The starting design is a 73-residue minibinder modelled against a translational machinery protein from Holophagaceae. All structures and changes in binding described here are computed, not measured in the lab.

Target sequence: MIVNAGVWIDNLKALVVIVFDGGEKKLEIQAEPGPRPGQFTRFYTEVIQVLRDAESILIFGPGQAKEDLRAHLQRARLQDKVLGVEPAEAMTDPQFMAKVRERFQHPGGHLGTA

Starting design: MSKKEFIELYKIFQKKNLEKYSKSSGIKKAKYDPELGKLTFYADILTKDGIRIKIELKINLKKFNYEDIVKML

Folding the sequences together gives this model.
């Protein structure tokens, strides 16, 4: 079975959704309190541990946290699993889950070449 | 799915979360609807590094074999 994950991430939380035909897994990981969001190494480490078994990853979010997560995934040697990093504003959990399901029907979504 | 299989899956879900995320503190719940074949597992846990994680897993058991379900837990 293919395990595909979408992550919506900002400086307060990461919402990880793993979607499949007939079900879903949803994890909400809260950032630790602190003065510098880019310095939340425990937060990003937990997000990576959740994502470690995914075969493909799409990352979304409104600010810098999505790029910080991508950098942490690269350090963990998971960068080849990252299909995209895209800006996205907050949305409801069902809206995000639907977005992730749609995008994994067409990995890379905007290219049209595959 | 039998009640025995449901209990076994719930124990696997709990074990994986204890091994991966936390030192066993947290709220854990399970629901099984045999008519619809729907399974819901929930956990609200604190990792040993102090990170809070809320987990919700929803599965239509009529679509998956046991081995695939275990992989999702």
């Amino acid at each position: 079975m293919i395990v595909n994950a979408g992550v919506w991430i900002d400086n307060l939380k990461a919402l990880v959704v793993i979607v499949f035909d007939g079900g879903e897994k949803k994890l909400e990981i809260q950032a630790e309190p602190g003065p510098r969001p880019g310095q939340f190494t425990r937060f990003y480490t937990e997000v990576i541990q959740v994502l470690r078994d995914a075969e493909s990853i799409l990352i979304f979010g409104p600010g810098q946290a999505k790029e910080d997560l991508r950098a942490h995934l690269q350090r963990a040697r998971l960068q080849d699993k990252v299909l995209g990093v895209e800006p996205a504003e907050a949305m409801t959990d069902p809206q995000f889950m639907a977005k992730v399901r749609e995008r994994f029907q067409h990995p890379g979504g905007h290219l049209g070449t595959a | 799915m039998s009640k025995k299989e449901f209990i076994e899956l719930y124990k696997i879900f709990q074990k994986k979360n204890l091994e991966k995320y936390s030192k066993s503190s947290g709220i854990k719940k399970a629901k099984y609807d045999p008519e619809l074949g729907k399974l819901t597992f929930y956990a609200d846990i604190l990792t040993k590094d102090g990170i809070r994680i809320k987990i919700e897993l929803k599965i239509n058991l009529k679509k998956f074999n046991y081995e695939d379900i275990v992989k999702m837990l």

The binder lays its third strand alongside a target strand, with the backbones of R52, K54, E56, K58 and N60 hydrogen-bonded to target Q30, E28, K26, E24 and G22, respectively. At one end, binder I51 rests against target helix residues R42 and E46. At the other, binder F64 and M72 cover target M1 and F20. Each trial edits the best binder so far, called the template, and is compared with it.

In trial 1, calculations indicate that F64W is neutral toward complex formation. In this binder loop, tryptophan keeps the contacts with target F20 and G22, leaves M1 and hydrogen-bonds to the D21 backbone. Binder L57 reaches target F20, while binder L73 loses its hydrogen bond to target K25. These changes may cancel, and the template is unchanged.

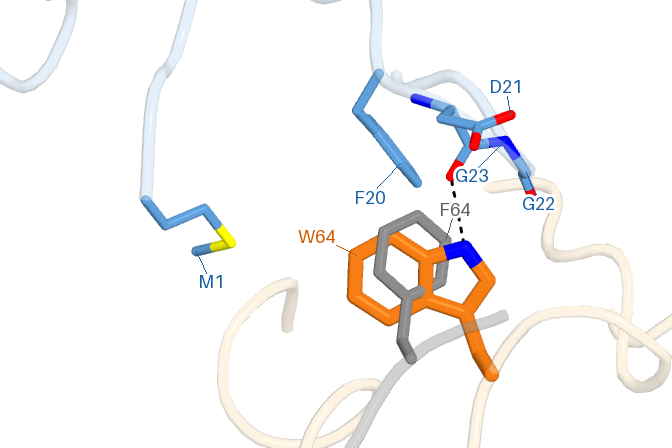
F64W near target M1, F20, D21 and G22, with the old side chain gray, the new one orange and target residues blue. These views use one predicted model apiece and draw its polar contacts as dashes; the text goes by what most predictions agree on, which may be fewer bonds.

After K20R/E56Q/D68E in trial 2, the binder is predicted to bind tighter. On the pairing strand, Q56 keeps the backbone bond and contact with target K26 but gives up the salt bridge. The edited helix positions, 20 and 68, only grazed the target before and now make no stable contact. The contacts do not explain the gain, and no single edit can be credited. This design becomes the template.

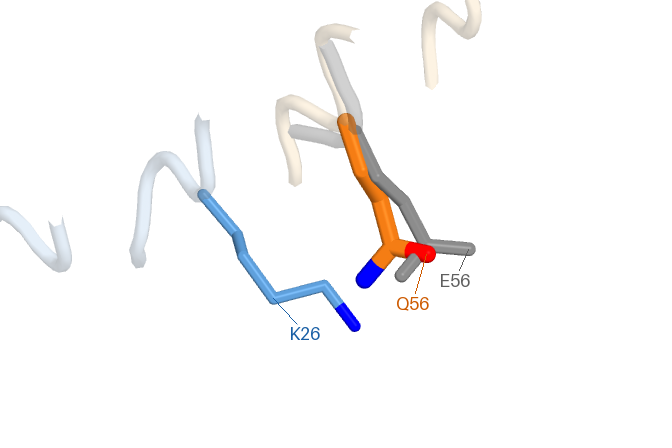
E56Q beside target K26.

Trial 3 introduces K58H, which is expected to make the binder engage the target no differently. Histidine preserves the strand's backbone bond to target E24 and lies against that residue, while binder Q56 adds a hydrogen bond to target K26. A full positive charge appears unnecessary at position 58. The edit is not kept.

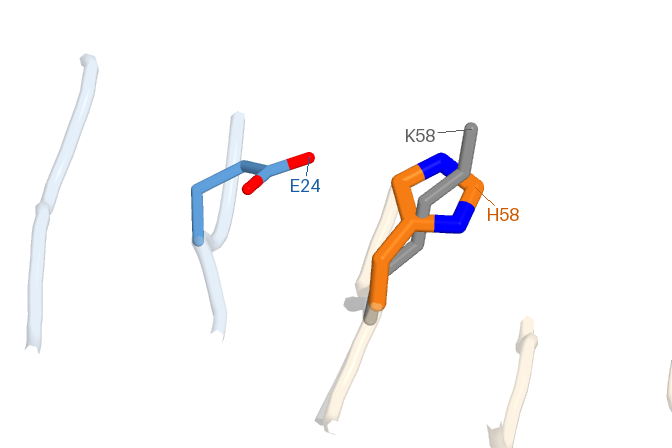
K58H beside target E24.

For D49N/K54M/L73K in trial 4, the calculations indicate that complex formation is disfavored. Binder loop residue N49 stays against target R42 and, like nearby T47, gains a hydrogen bond to target E46. On the strand, M54 keeps its backbone bond and leans on target E28. At the binder's C-terminus, K73 loses the bond to target K25. That loss may matter, although trial 1 tolerated it, so the cause is unresolved and the template stands.

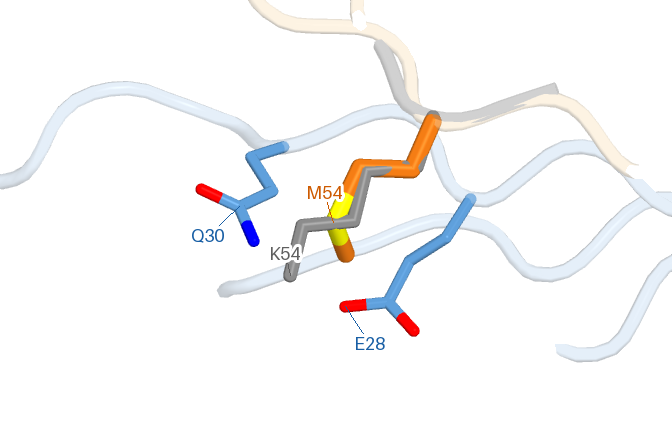
K54M near target E28 and Q30.

After F64L in trial 5, the binder is predicted to bind tighter. Leucine touches target F20 and G22 just as phenylalanine did, and binder M72 now also reaches target V3. Since the larger tryptophan brought no benefit, a compact hydrophobic side chain may let the binder settle better against this nonpolar patch. F64L is carried into the template.

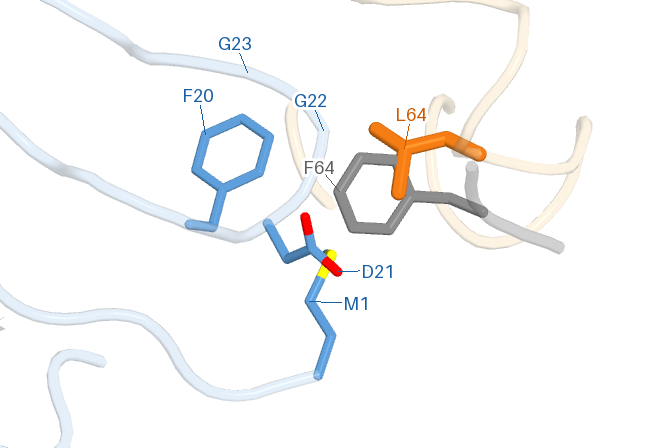
F64L near target M1, F20, D21 and G22.

In trial 6, I59V leaves the binder's predicted binding about the same. Valine is shorter by one carbon but still meets target F20, and both residues are branched near the backbone, which suits a strand. The template retains isoleucine.

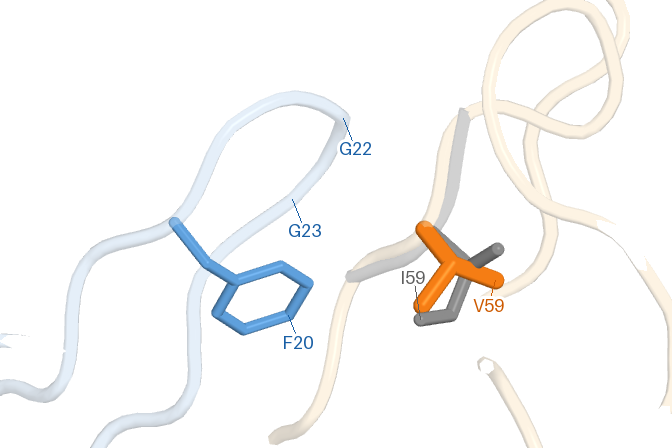
I59V near target F20, G22 and G23.

Trial 7 tests I7E/I59V/L73F, a combination computed to be neutral toward complex formation. Position 7, in the binder's first helix, has no lasting target contact before or after, and V59 again touches target F20. F73 keeps the backbone hydrogen bond to target K25. With the interface essentially unaltered, none of the edits is kept.

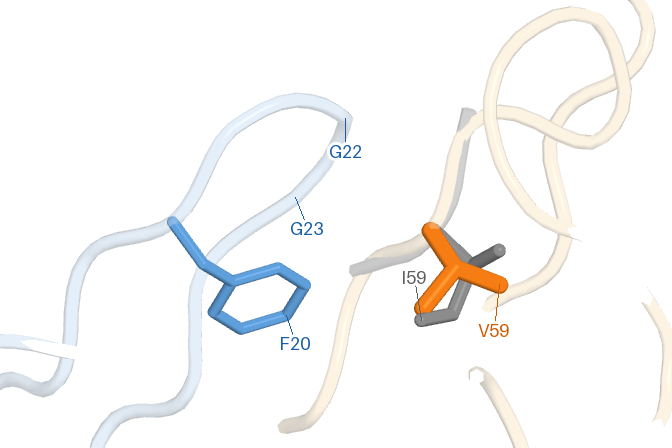
I59V with target F20, G22 and G23.

After K58R/L64I/E68F in trial 8, the binder is expected to bind as before. Binder R58 adds a salt bridge to target E24, and F68 extends from the second helix onto target M1, V3 and F20. Meanwhile, binder I64 leaves target G22, M72 leaves target M1, and Q56 no longer rests against target K26. The new contacts may simply replace old ones, and the template stays.

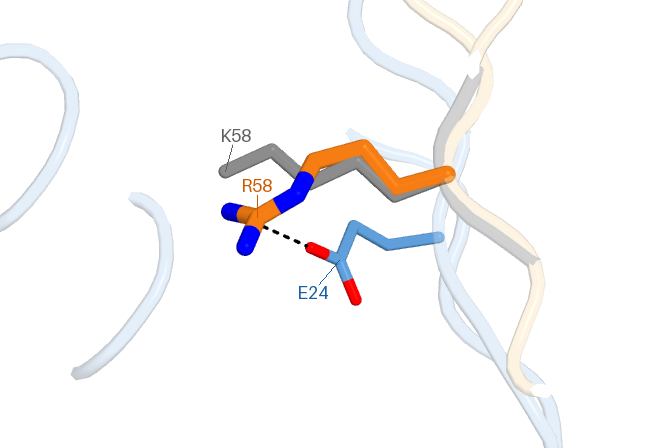
K58R beside target E24.

The edit in trial 9, N60D, makes the binder engage the target no differently in the model. Aspartate has nearly the shape of asparagine and keeps both the backbone bond and the contact with target G22. The added charge seems to matter little at this end of the strand, and the edit is dropped.

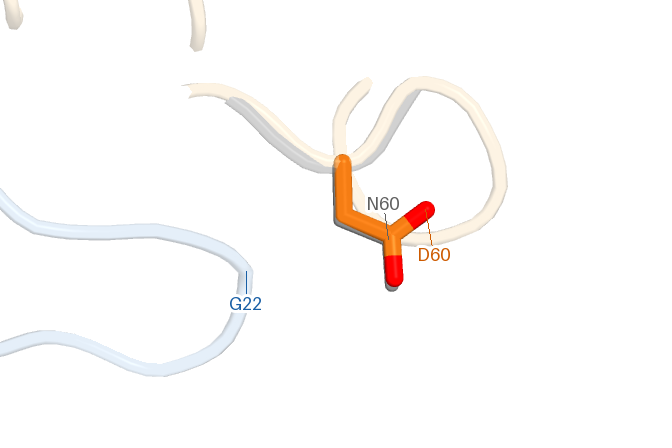
N60D beside target G22.

In trial 10, calculations indicate that Q56P/N60R/E68A strongly disfavors complex formation. No reliable bound arrangement emerges, so the new contacts are unknown. In the template, Q56 and N60 pair with target K26 and G22, while E68 only brushes target M1. Proline lacks a backbone amide hydrogen and distorts strands, making it the likeliest cause, though it is not tested alone. The template is retained.

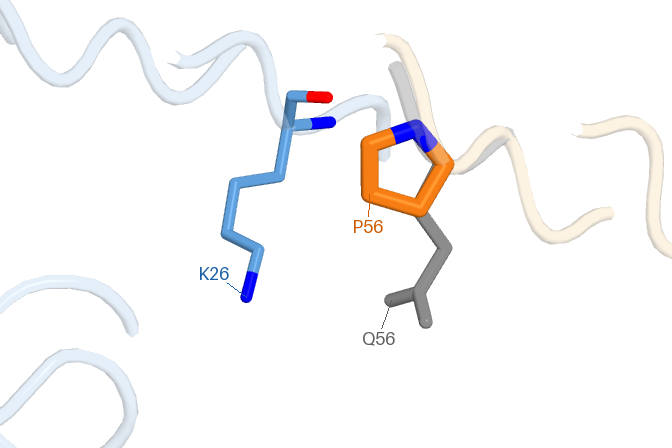
Q56P beside target K26.

After K58V in trial 11, the binder is expected to bind as before. Valine keeps the backbone bond and the contact with target E24. Together with the histidine and arginine variants, this suggests that position 58 contributes mainly through its backbone. Lysine stays in the template.

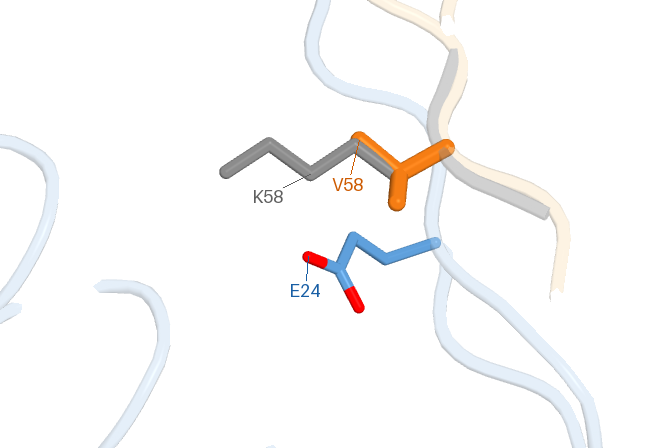
K58V beside target E24.

In trial 12, I53F makes no real difference to the binder's predicted binding. The ring keeps this strand position against target I29 but trades target L27 for E46. Binder R20 gains a salt bridge to target E46, and binder L46 and G50 reach target E32. The site apparently accommodates a larger hydrophobe without benefiting from it, so I53 remains.

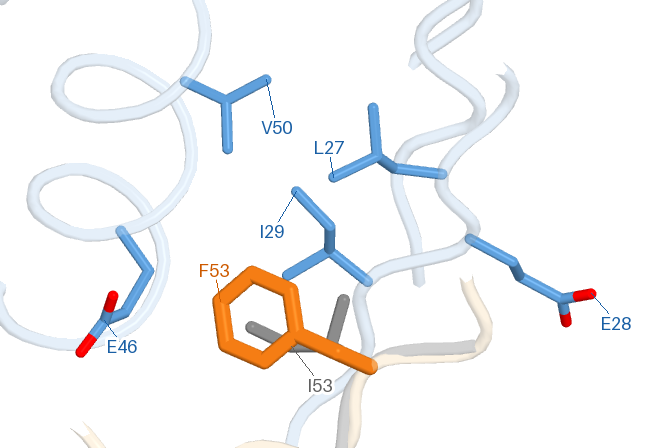
I53F among target L27, I29, E46 and V50.

For Y21T/I53R/L64W in trial 13, calculations indicate that complex formation is strongly disfavored. Binder R53 abandons target L27 and I29 for a salt bridge with E46, and T21, in the first helix, loses the tyrosine's faint contact with target E46 and V50. W64 touches target M1, F20 and D21, while binder I59 leaves target F20 and M72 leaves target V3. A charge at a nonpolar site and renewed bulk at position 64 could both contribute, but their effects cannot be separated. The template is unchanged.

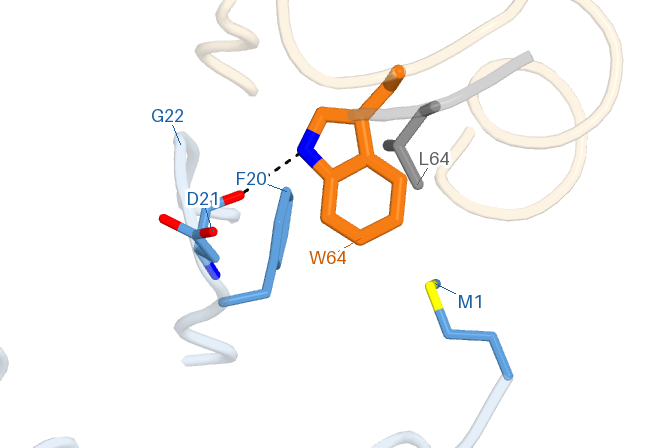
L64W near target M1, F20, D21 and G22.

After D49Y/I51Y/K58N in trial 14, the binder is predicted to bind much as before. Binder Y51 keeps the contacts with target R42, F43 and E46, adds E32, and hydrogen-bonds to the target backbone at Q39 and F43. Binder Y49 still touches target R42 but loses its backbone bond there, and N58 adds a hydrogen bond to target E24. The broader contact brings no computed advantage and is not adopted.

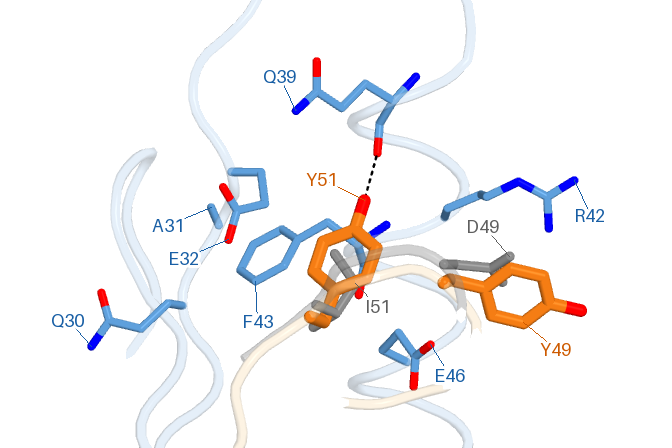
I51Y and D49Y near target E32, Q39, R42, F43 and E46.

Trial 15 applies D49N/G50E/L57I, which leaves the binder's modelled affinity about level. Binder N49 again hydrogen-bonds to target E46, so this edit need not be harmful. On the strand, E50 forms a salt bridge with target R36, while I57 keeps target K25 but loses F20. The polar gains may offset that loss, and the template stands.

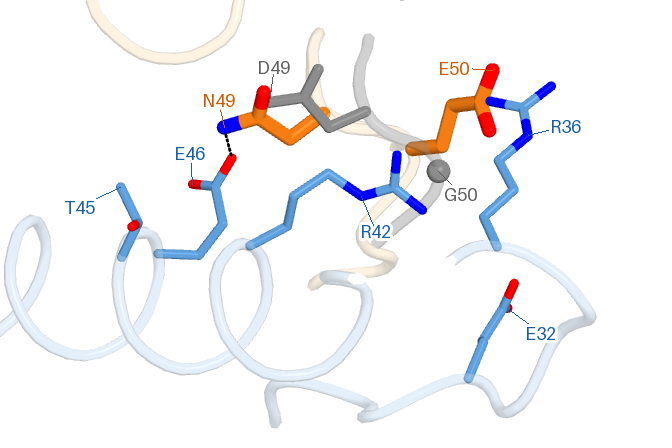
D49N and G50E near target E32, R36, R42 and E46.

In trial 16, calculations indicate that K54E/K58E/I59A is neutral toward complex formation. The new glutamates sit near the like charges of target E28 and E24, yet both backbone bonds persist. Binder A59 no longer reaches target F20, and K63 loses its salt bridge to target D21. New polar links, including one from binder R20 to target E46, may compensate. The pairing appears tolerant of charge reversal here, but the edits are not kept.

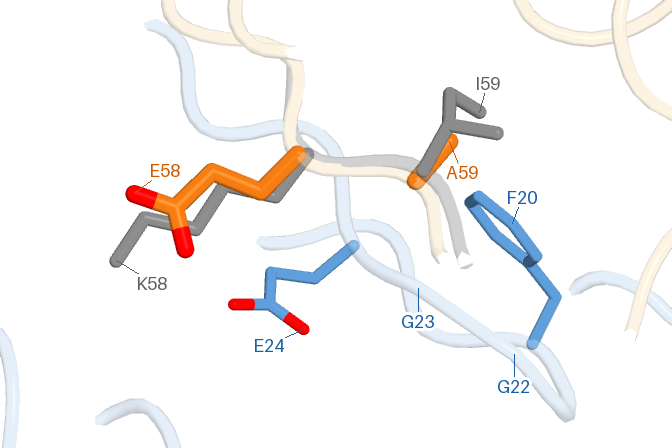
K58E and I59A near target F20, G22, G23 and E24.

After D49Y/I51V/E68I in trial 17, the binder is expected to bind much more loosely. The model cannot place it with confidence, leaving no new contacts to inspect. Y49 was tolerated alongside Y51, and position 68 has accepted a hydrophobe before. One inference is that valine at 51 is too small to maintain the contact with target R42, F43 and E46, especially with D49 also replaced, but no variant isolates this. The template is retained.

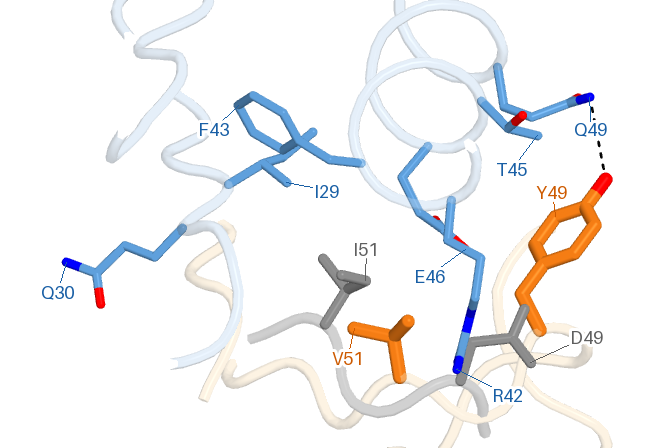
I51V and D49Y near target I29, R42, F43 and E46.

In trial 18, Q56N/L57A/M72Q is predicted to make the binder engage the target less well. Binder N56 preserves the pairing with target K26. However, A57 loses target F20, the polar Q72 loses target V3, and binder I59 and L64 withdraw from target F20 and G22, respectively. Positions 57 and 59 have each lost F20 without a net penalty, so cumulative thinning of this hydrophobic cluster is a plausible explanation. The edits are discarded.

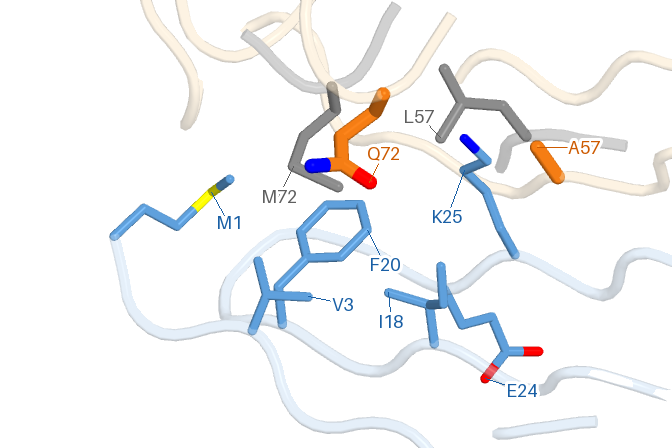
M72Q and L57A near target M1, V3, F20 and K25.

The best design overall is that of trial 5, carrying K20R/E56Q/F64L/D68E. It is predicted to bind better than the starting design, and its interface is modelled with confidence.

Final design: MSKKEFIELYKIFQKKNLERYSKSSGIKKAKYDPELGKLTFYADILTKDGIRIKIQLKINLKKLNYEEIVKML

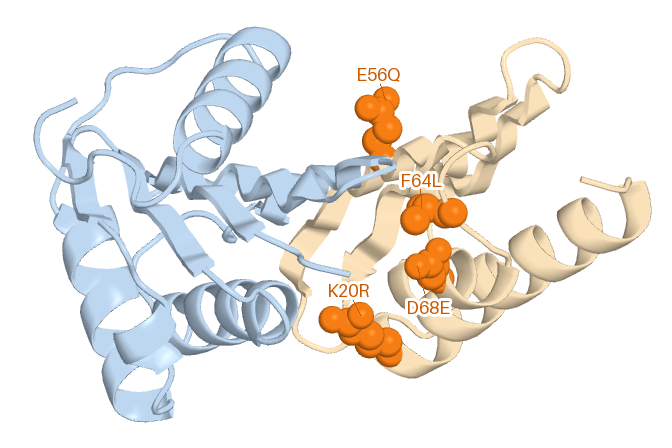
The final complex, with the target pale blue, the binder pale orange and side chains that differ from the start shown as orange spheres.

For this target, the predictions favor an unbroken binder strand whose positions 52, 54, 56, 58 and 60 pair with the target backbone from Q30 to G22. Side-chain identity appears secondary along this edge, particularly at 58, and added salt bridges bring no evident gain, but proline is best avoided. The intervening positions suit hydrophobes: isoleucine or a larger residue at 51 against target R42, F43 and E46, a nonpolar residue at 53 against target I29, and isoleucine at 55 against target L27. Around target M1, V3 and F20, the models favor a cluster of binder L57, I59, L64 and M72, with leucine preferred to an aromatic ring at 64. On the less certain evidence of combined edits, they also argue against shrinking position 51, placing a charge at 53, or making several residues of that cluster small or polar at once.